A phenylalanine on a helix of the target, with a lysine one turn further along, was the landmark of this site. The target was a molybdopterin dinucleotide-binding domain-containing protein from the TACK group of archaea, and facing it was a helical minibinder of 90 residues.

Here is the target: MSLELDLIIEGFHDFEKAKRLGSLSEEYSKEASTLYLSKEDASALGVSEGDVVEVSSKAGSLKARVKVSNEVKKGLAFMPPSPCSMALISSSEYPLIIKVKVSKSTGEPTSLATLLPS

And here is the starting binder: MDLIKKFQRILLKQAKNGGSSEEDFKDLIEILKHFKDSPYLVKNMVYLIGVFFPYKSVKKGYDKYKKYLPKGSVIRKELEKILKLMKKVE

Predicted complex (target, then binder):
Amino acid sequence: MSLELDLIIEGFHDFEKAKRLGSLSEEYSKEASTLYLSKEDASALGVSEGDVVEVSSKAGSLKARVKVSNEVKKGLAFMPPSPCSMALISSSEYPLIIKVKVSKSTGEPTSLATLLPS
Amino acid sequence: MDLIKKFQRILLKQAKNGGSSEEDFKDLIEILKHFKDSPYLVKNMVYLIGVFFPYKSVKKGYDKYKKYLPKGSVIRKELEKILKLMKKVE
């Protein structure tokens, strides 16, 4: 089961919190790969808080851990700005709203370390 | 290389090694200029520069390159805004 959602990359973190956590901290990495969904869309996907989903756009894909928020309306999704979420944006595509396909997945969310070249 | 991927690599290089060259900051400015007509993207990129780089590095780079950024431009405004926020946290 997959859904097409409108993704907005905007942090639920303020700058001060993100700066204090540190760019390589495990806490920052966990937030960077979190997808905020409405209860309605999480239910439609068959996922609960803490489950892993694959998020893909025309530019790329990532795995994220679901957080359910009553501040998110059906049809929308949110991720904080990070090197992870930037993978969903291409040079030829820089709108406020990014069309993504979301589906239930398994394994571990994308970590910042996995984005580094070997 | 895709400019978004180049931006990611510069951020991750800074995070991993704790140091960046003047060439890296020059590249950040050129990337921001490429996306000057996408203010939302510029805002997010400048936010990430603030999260990943120390205040002194961003201040030094801004002072060196601000003369090439028009007053009132989105890039200049966002850099000035992030520098104020970074100073408050320092």

What each mutation did was inferred from predicted complexes, so every structure and outcome here was computed, not measured. In each round a script mutated the best binder so far, which I'll call the template.

## Round 1

We began with A15L, Y47N and F53W, a predicted regression from the template. Y47, on binder helix 3, had rested against that landmark, target F15, and against P81; the small, polar asparagine hardly reached F15. Leucine at binder position 15 traded target L24 for S23 and L116, while W53 kept a backbone hydrogen bond to target K19. Losing the tyrosine ring was a plausible cause, though not an isolated one.

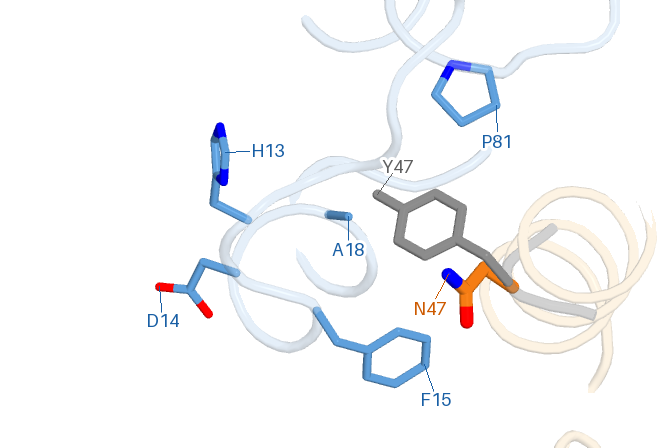
Y47N near target F15, A18 and P81, with the old side chain gray, the new one orange and target residues blue. Here and below, any dashes link polar atoms that lie close in one sampled model; the discussion ignores those that don't recur across predictions.

## Round 2

With K16Y, predicted binding held about steady. The lysine on helix 1 had only grazed target L24 and L116. Tyrosine settled against both and hydrogen-bonded to the backbone of target A113. The added contacts brought no clear gain, so the template stayed.

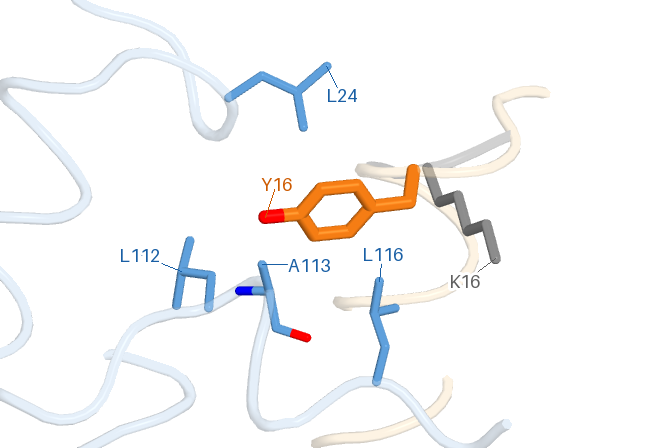
K16Y beside target L24, L112, A113 and L116.

## Round 3

Now, when it came to the binder's M86S, modelled binding stayed roughly where it was. Serine on helix 5 still touched target F15, although binder V51 lost its backbone hydrogen bond to target K19. The long methionine seemed dispensable, but the mutation was not kept.

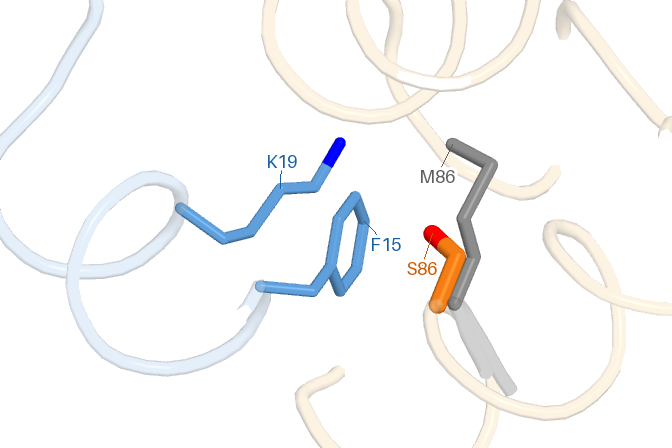
Binder M86S with target F15 and K19.

## Round 4

Next came L12R, a step back in predicted binding. This helix 1 leucine had sat in a hydrophobic patch formed by target P83, L115 and L116. Arginine held on to L116 alone, probably because its charged tip made a poor partner for nonpolar side chains.

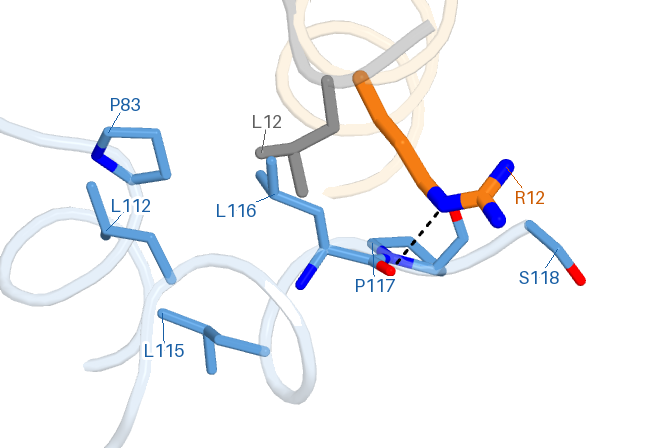
L12R near target P83, L115 and L116.

## Round 5

With Q8D, K16D and L48Y, computed binding deteriorated sharply. Binder Q8 had touched target P83 and M86 and hydrogen-bonded to the P83 backbone. Binder L48 had nestled against target P81, S82 and M86, while K16 lay at the fringe. The mutant could not be placed reliably, so there were no new contacts to read. Crowding by tyrosine, or charge beside a nonpolar surface, could only be guesses.

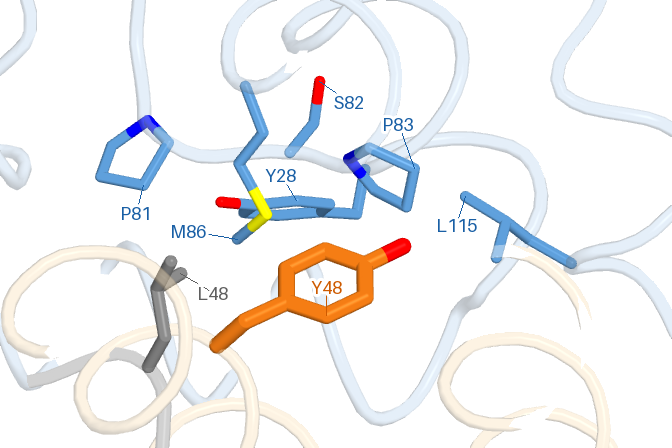
L48Y among target Y28, P81, S82, P83 and M86.

## Round 6

When it came to Q8I and Y40R, predicted binding got better, and the pair entered the template. Isoleucine on helix 1 gave up glutamine's hydrogen bond but added target A87 to P83 and M86, a good chemical match for that nonpolar stretch. Arginine on helix 3 stayed against target L96 and lost tyrosine's bond to the target I9 backbone. In later models it also formed a salt bridge with target E10. Either mutation could have supplied the gain.

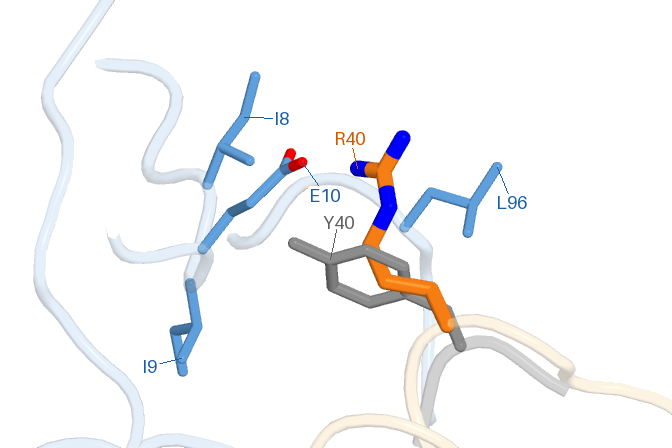
Y40R beside target I8, I9, E10 and L96.

## Round 7

L41V was a predicted regression from the new template. Leucine on helix 3 had reached target M86, whereas the shorter valine met target Y94. Binder L3 picked up target S91, but binder F7 and L48 also lost target M86. That suggested leucine's reach helped organize the cluster around this methionine.

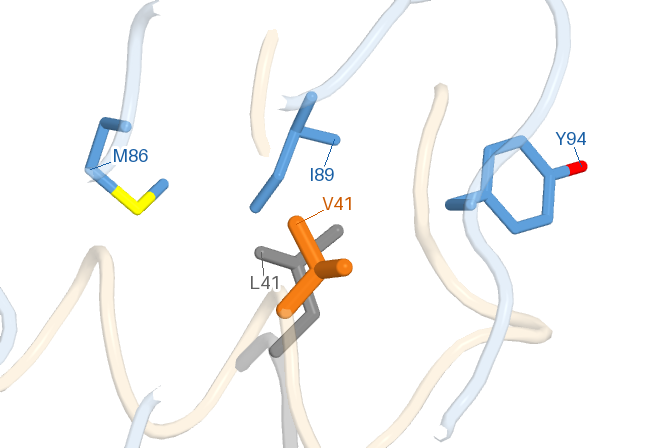
L41V with target M86, I89 and Y94.

## Round 8

With L48S and G50D, both on helix 3, modelled binding fell far below the template's. Serine only brushed target S82 and M86, where leucine had fitted against both and P81. Binder L12 also slipped off target P83 and L115. Aspartate made a salt bridge with target K19, which glycine had bonded through its backbone, but the new charge pair apparently could not make up for the lost packing.

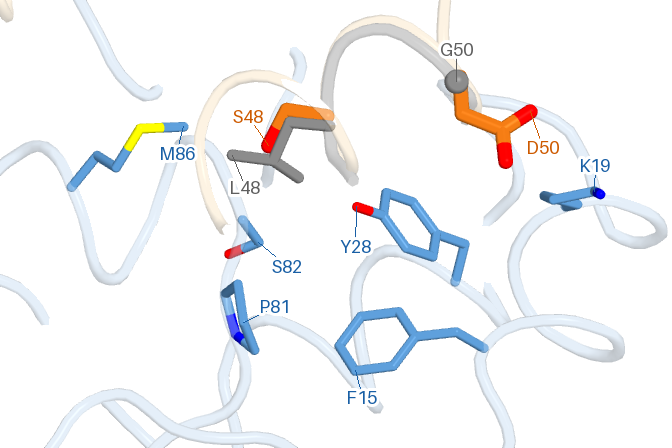
L48S and G50D near target K19, P81, S82 and M86.

## Round 9

As for D2E and F52L, binding was predicted to get worse. D2, in the binder's opening loop, had hydrogen-bonded to target S91; the longer glutamate found no lasting partner. F52 on helix 3 had spanned target S23, Y28 and P83, and leucine retained only S23. Both swaps looked conservative, yet each shed contacts, and either might have been responsible.

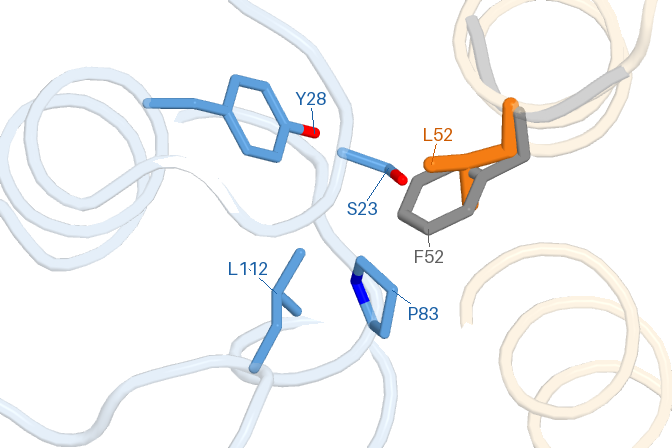
F52L among target S23, Y28, P83 and L112.

## Round 10

L85A brought no real predicted change, and the template stood. Alanine on helix 5 still touched target F15, as leucine had, so a large side chain seemed unnecessary on this side of the ring.

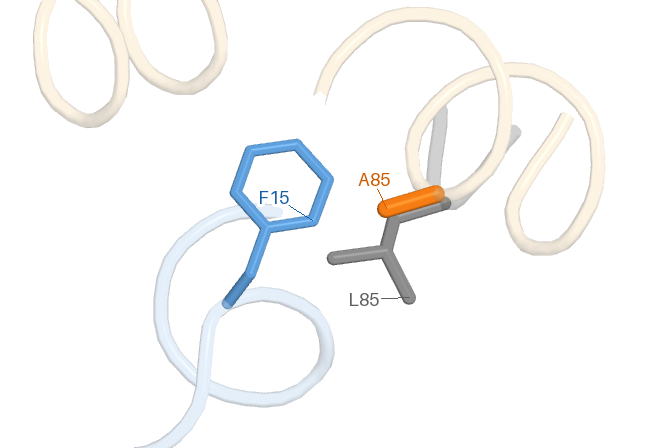
L85A beside target F15.

## Round 11

With I4L, computed binding deteriorated. Isoleucine near the start of helix 1 had touched target M86, I89 and S91, and leucine let go of M86. Further along, binder F7 lost target M86 and binder I8 lost target A87. The two side chains differed only in branching, so shape appeared to matter here beyond hydrophobicity.

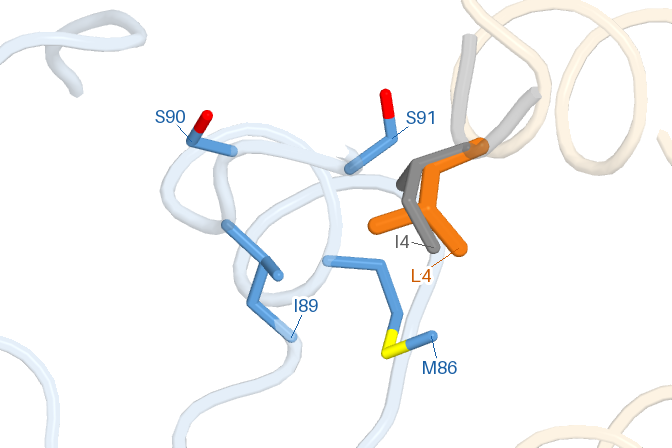
I4L with target M86, I89, S90 and S91.

## Round 12

Now, when it came to H34Y, predicted binding got better, and the mutation was carried forward. Histidine on helix 2 had merely skimmed target Y94. Tyrosine lay against target S91 and hydrogen-bonded to its backbone. Binder D2 and I4 gained target S90, and L3 gained S91, although I4 left S91 and L48 left target M86. The longer, hydroxyl-tipped side chain probably helped secure this target loop.

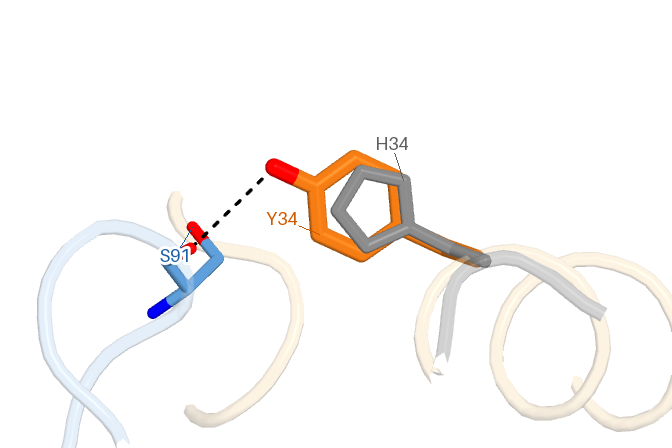
H34Y beside target S91.

## Round 13

The binder's M86S returned on this newer template: essentially no predicted change, and it was not adopted. Serine again kept contact with target F15. Binder E90 gained a salt bridge to target K19, while V51 lost its backbone bond to that lysine and binder R40 lost its bridge to target E10. Those shifts may have offset one another.

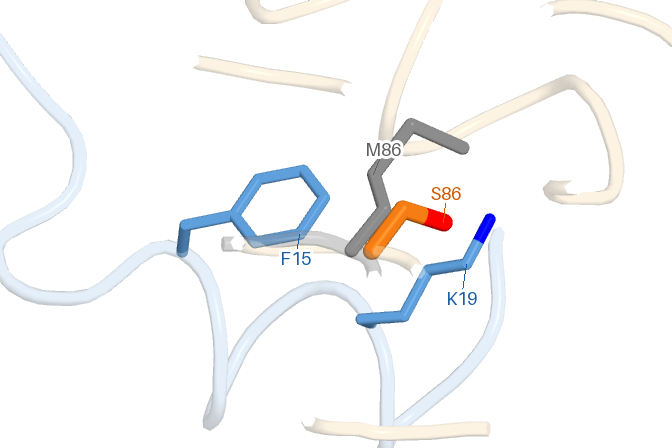
Binder M86S near target F15 and K19.

## Round 14

With F35H and L41F, modelled binding deteriorated badly. F35 on helix 2 had leaned on target S91 and Y94, but the smaller, more polar histidine scarcely met S91. Phenylalanine at binder position 41 kept target M86 and Y94 and lost I89. Binder D2 and L3 also lost hydrogen bonds to target S91, so together the mutations seemed to loosen the hold on that loop.

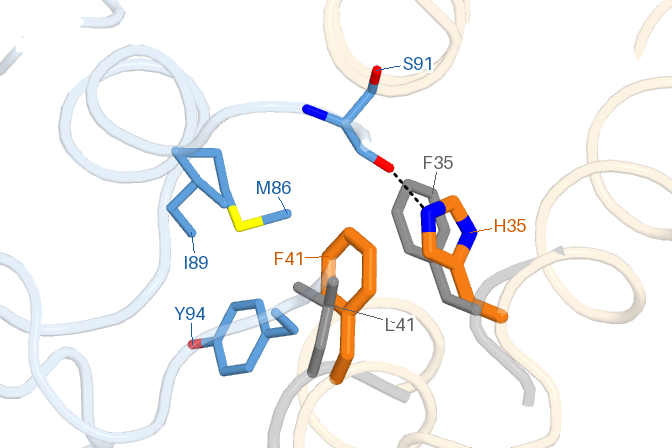
L41F and F35H with target M86, I89, S91 and Y94.

## Round 15

When it came to L3K, I4R and F35Q, predicted binding got much worse. Lysine lost leucine's hold on target S91, and glutamine gave up target Y94 and only grazed S91. Arginine still touched target M86 and bonded to the I89 backbone, but lacked isoleucine's packing with I89 and S90. Binder D2 lost its hydrogen bonds too. Despite its serines, this part of the target appeared to prefer hydrophobic partners.

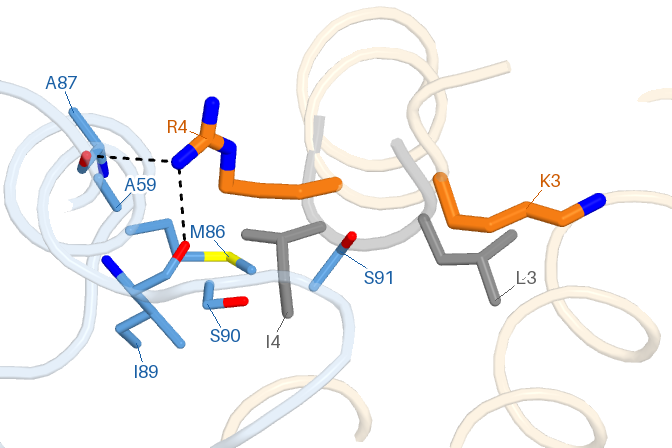
I4R and L3K near target M86, I89, S90 and S91.

## Round 16

L11V, Y47K and I82L made a large predicted regression. Binder position 11 remained marginal to target P83, and position 82 still met target F15. The conspicuous difference was at 47, where lysine abandoned target F15 and P81 and only brushed G11. Binder L3 also came away from target S91. As in round 1, I suspected the missing ring, though Y47 was never mutated alone.

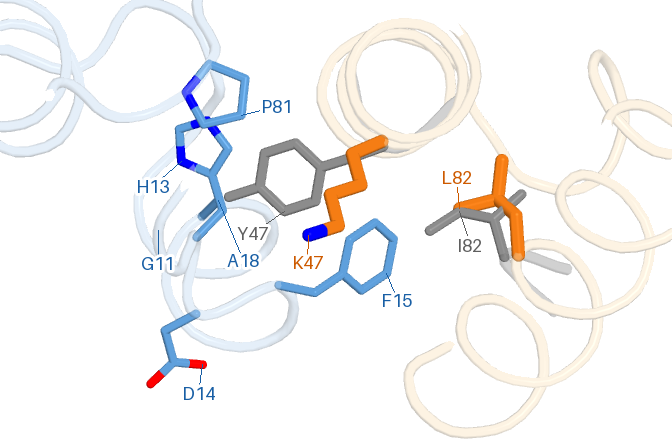
Y47K and I82L around target G11, F15 and P81.

## Round 17

With the binder's M86L, computed binding held about steady, and the template was unchanged. Leucine kept target F15 and added K19, while binder V89 lost F15. Methionine, serine and leucine had now all fared alike, marking this as a tolerant position.

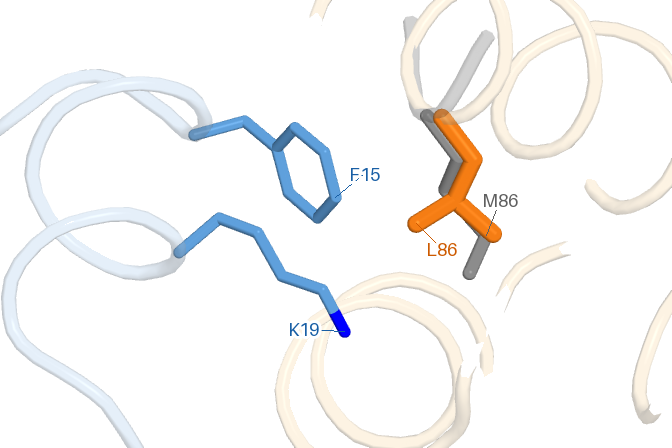
Binder M86L beside target F15 and K19.

## Round 18

As for R9M, I10L and K16Y, all on helix 1, predicted binding got better, and this became the template. Methionine rested on target P117, which arginine had hardly reached. Binder position 10 made no lasting contact before or after. Where lysine had skimmed target L116, tyrosine engaged L24 and A113 and bonded to the A113 backbone. K16Y alone had made little difference in round 2, so the gain may have come from its companions, the combination or the changed template.

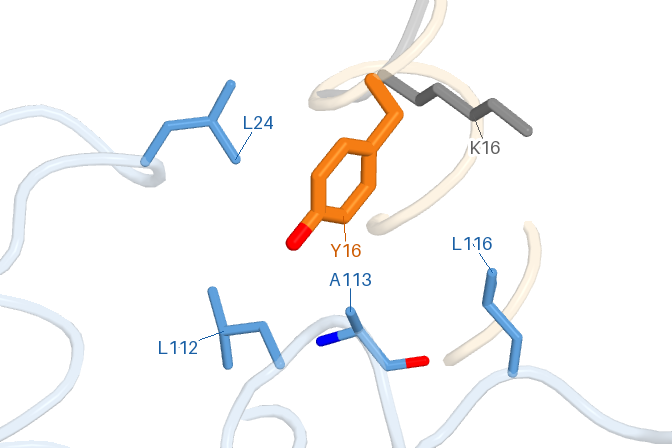
K16Y among target L24, L112, A113 and L116.

## Round 19

A15I with F35T was a steep predicted regression. Alanine on helix 1 had fitted against target L24; the bulkier isoleucine lost it and only skimmed S25, P83 and L112. Threonine kept target Y94 but lost S91, as did the packing of binder D2 and L3. Crowding at position 15 and the missing ring at 35 were both plausible causes.

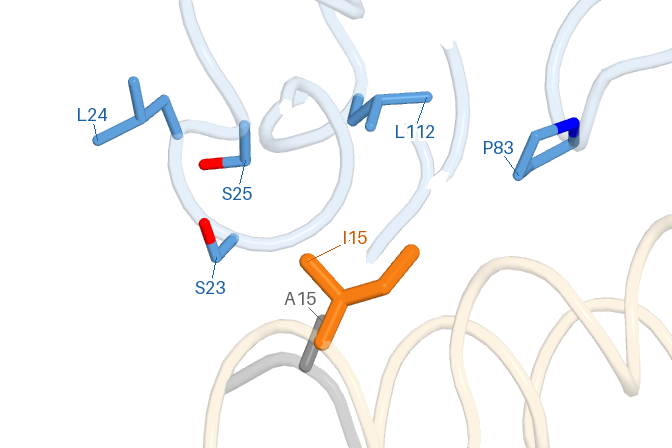
A15I near target L24, S25, P83 and L112.

## What the target wanted

The best design came from round 18 and carried Q8I, R9M, I10L, K16Y, H34Y and Y40R. It was predicted to bind far better than the start, with a confidently modelled interface.

Here is its sequence: MDLIKKFIMLLLKQAYNGGSSEEDFKDLIEILKYFKDSPRLVKNMVYLIGVFFPYKSVKKGYDKYKKYLPKGSVIRKELEKILKLMKKVE

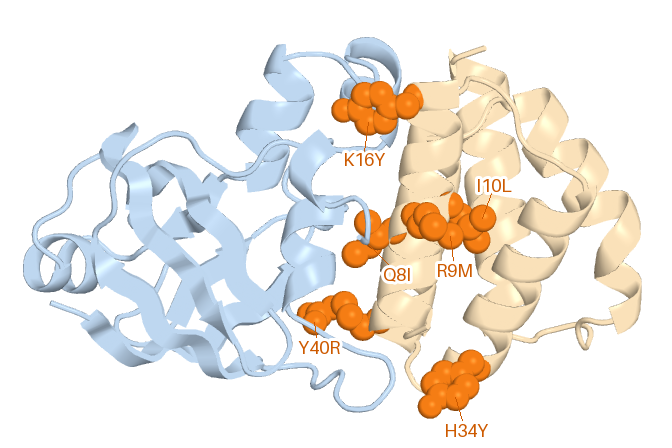
The whole final complex, with the target pale blue, the binder pale orange and side chains that differ from the start as orange spheres.

So what did the predictions favor? At the center, they favored closely fitted hydrophobic side chains over the target surface from P81 to I89, supplied by binder I4, I8, L12, L41, L48 and F52. Single mutations made the clearest case for isoleucine at 4 and leucine at 12 and 41. At the target loop bearing S91 and Y94, they favored tyrosine at binder position 34, bonding to the backbone, alongside F35 and D2. Against target F15 and P81 they favored binder Y47. The evidence for the rings at 35 and 47 was consistent, but came only from combined mutations.

Around the edges, the favored design placed M9 on target P117, Y16 at target L24 and A113, and R40 beside target E10, though each was adopted only alongside other mutations. The binder backbone at G50, V51 and F53 held target K19, while binder positions 85 and 86 tolerated smaller residues.

The predictions argued against putting charged or small polar residues into the hydrophobic contacts, removing the rings at 35, 47 and 52, and possibly adding bulk at binder position 15. Around target M86, even a shifted branch or a slightly shorter side chain was enough to weaken predicted binding.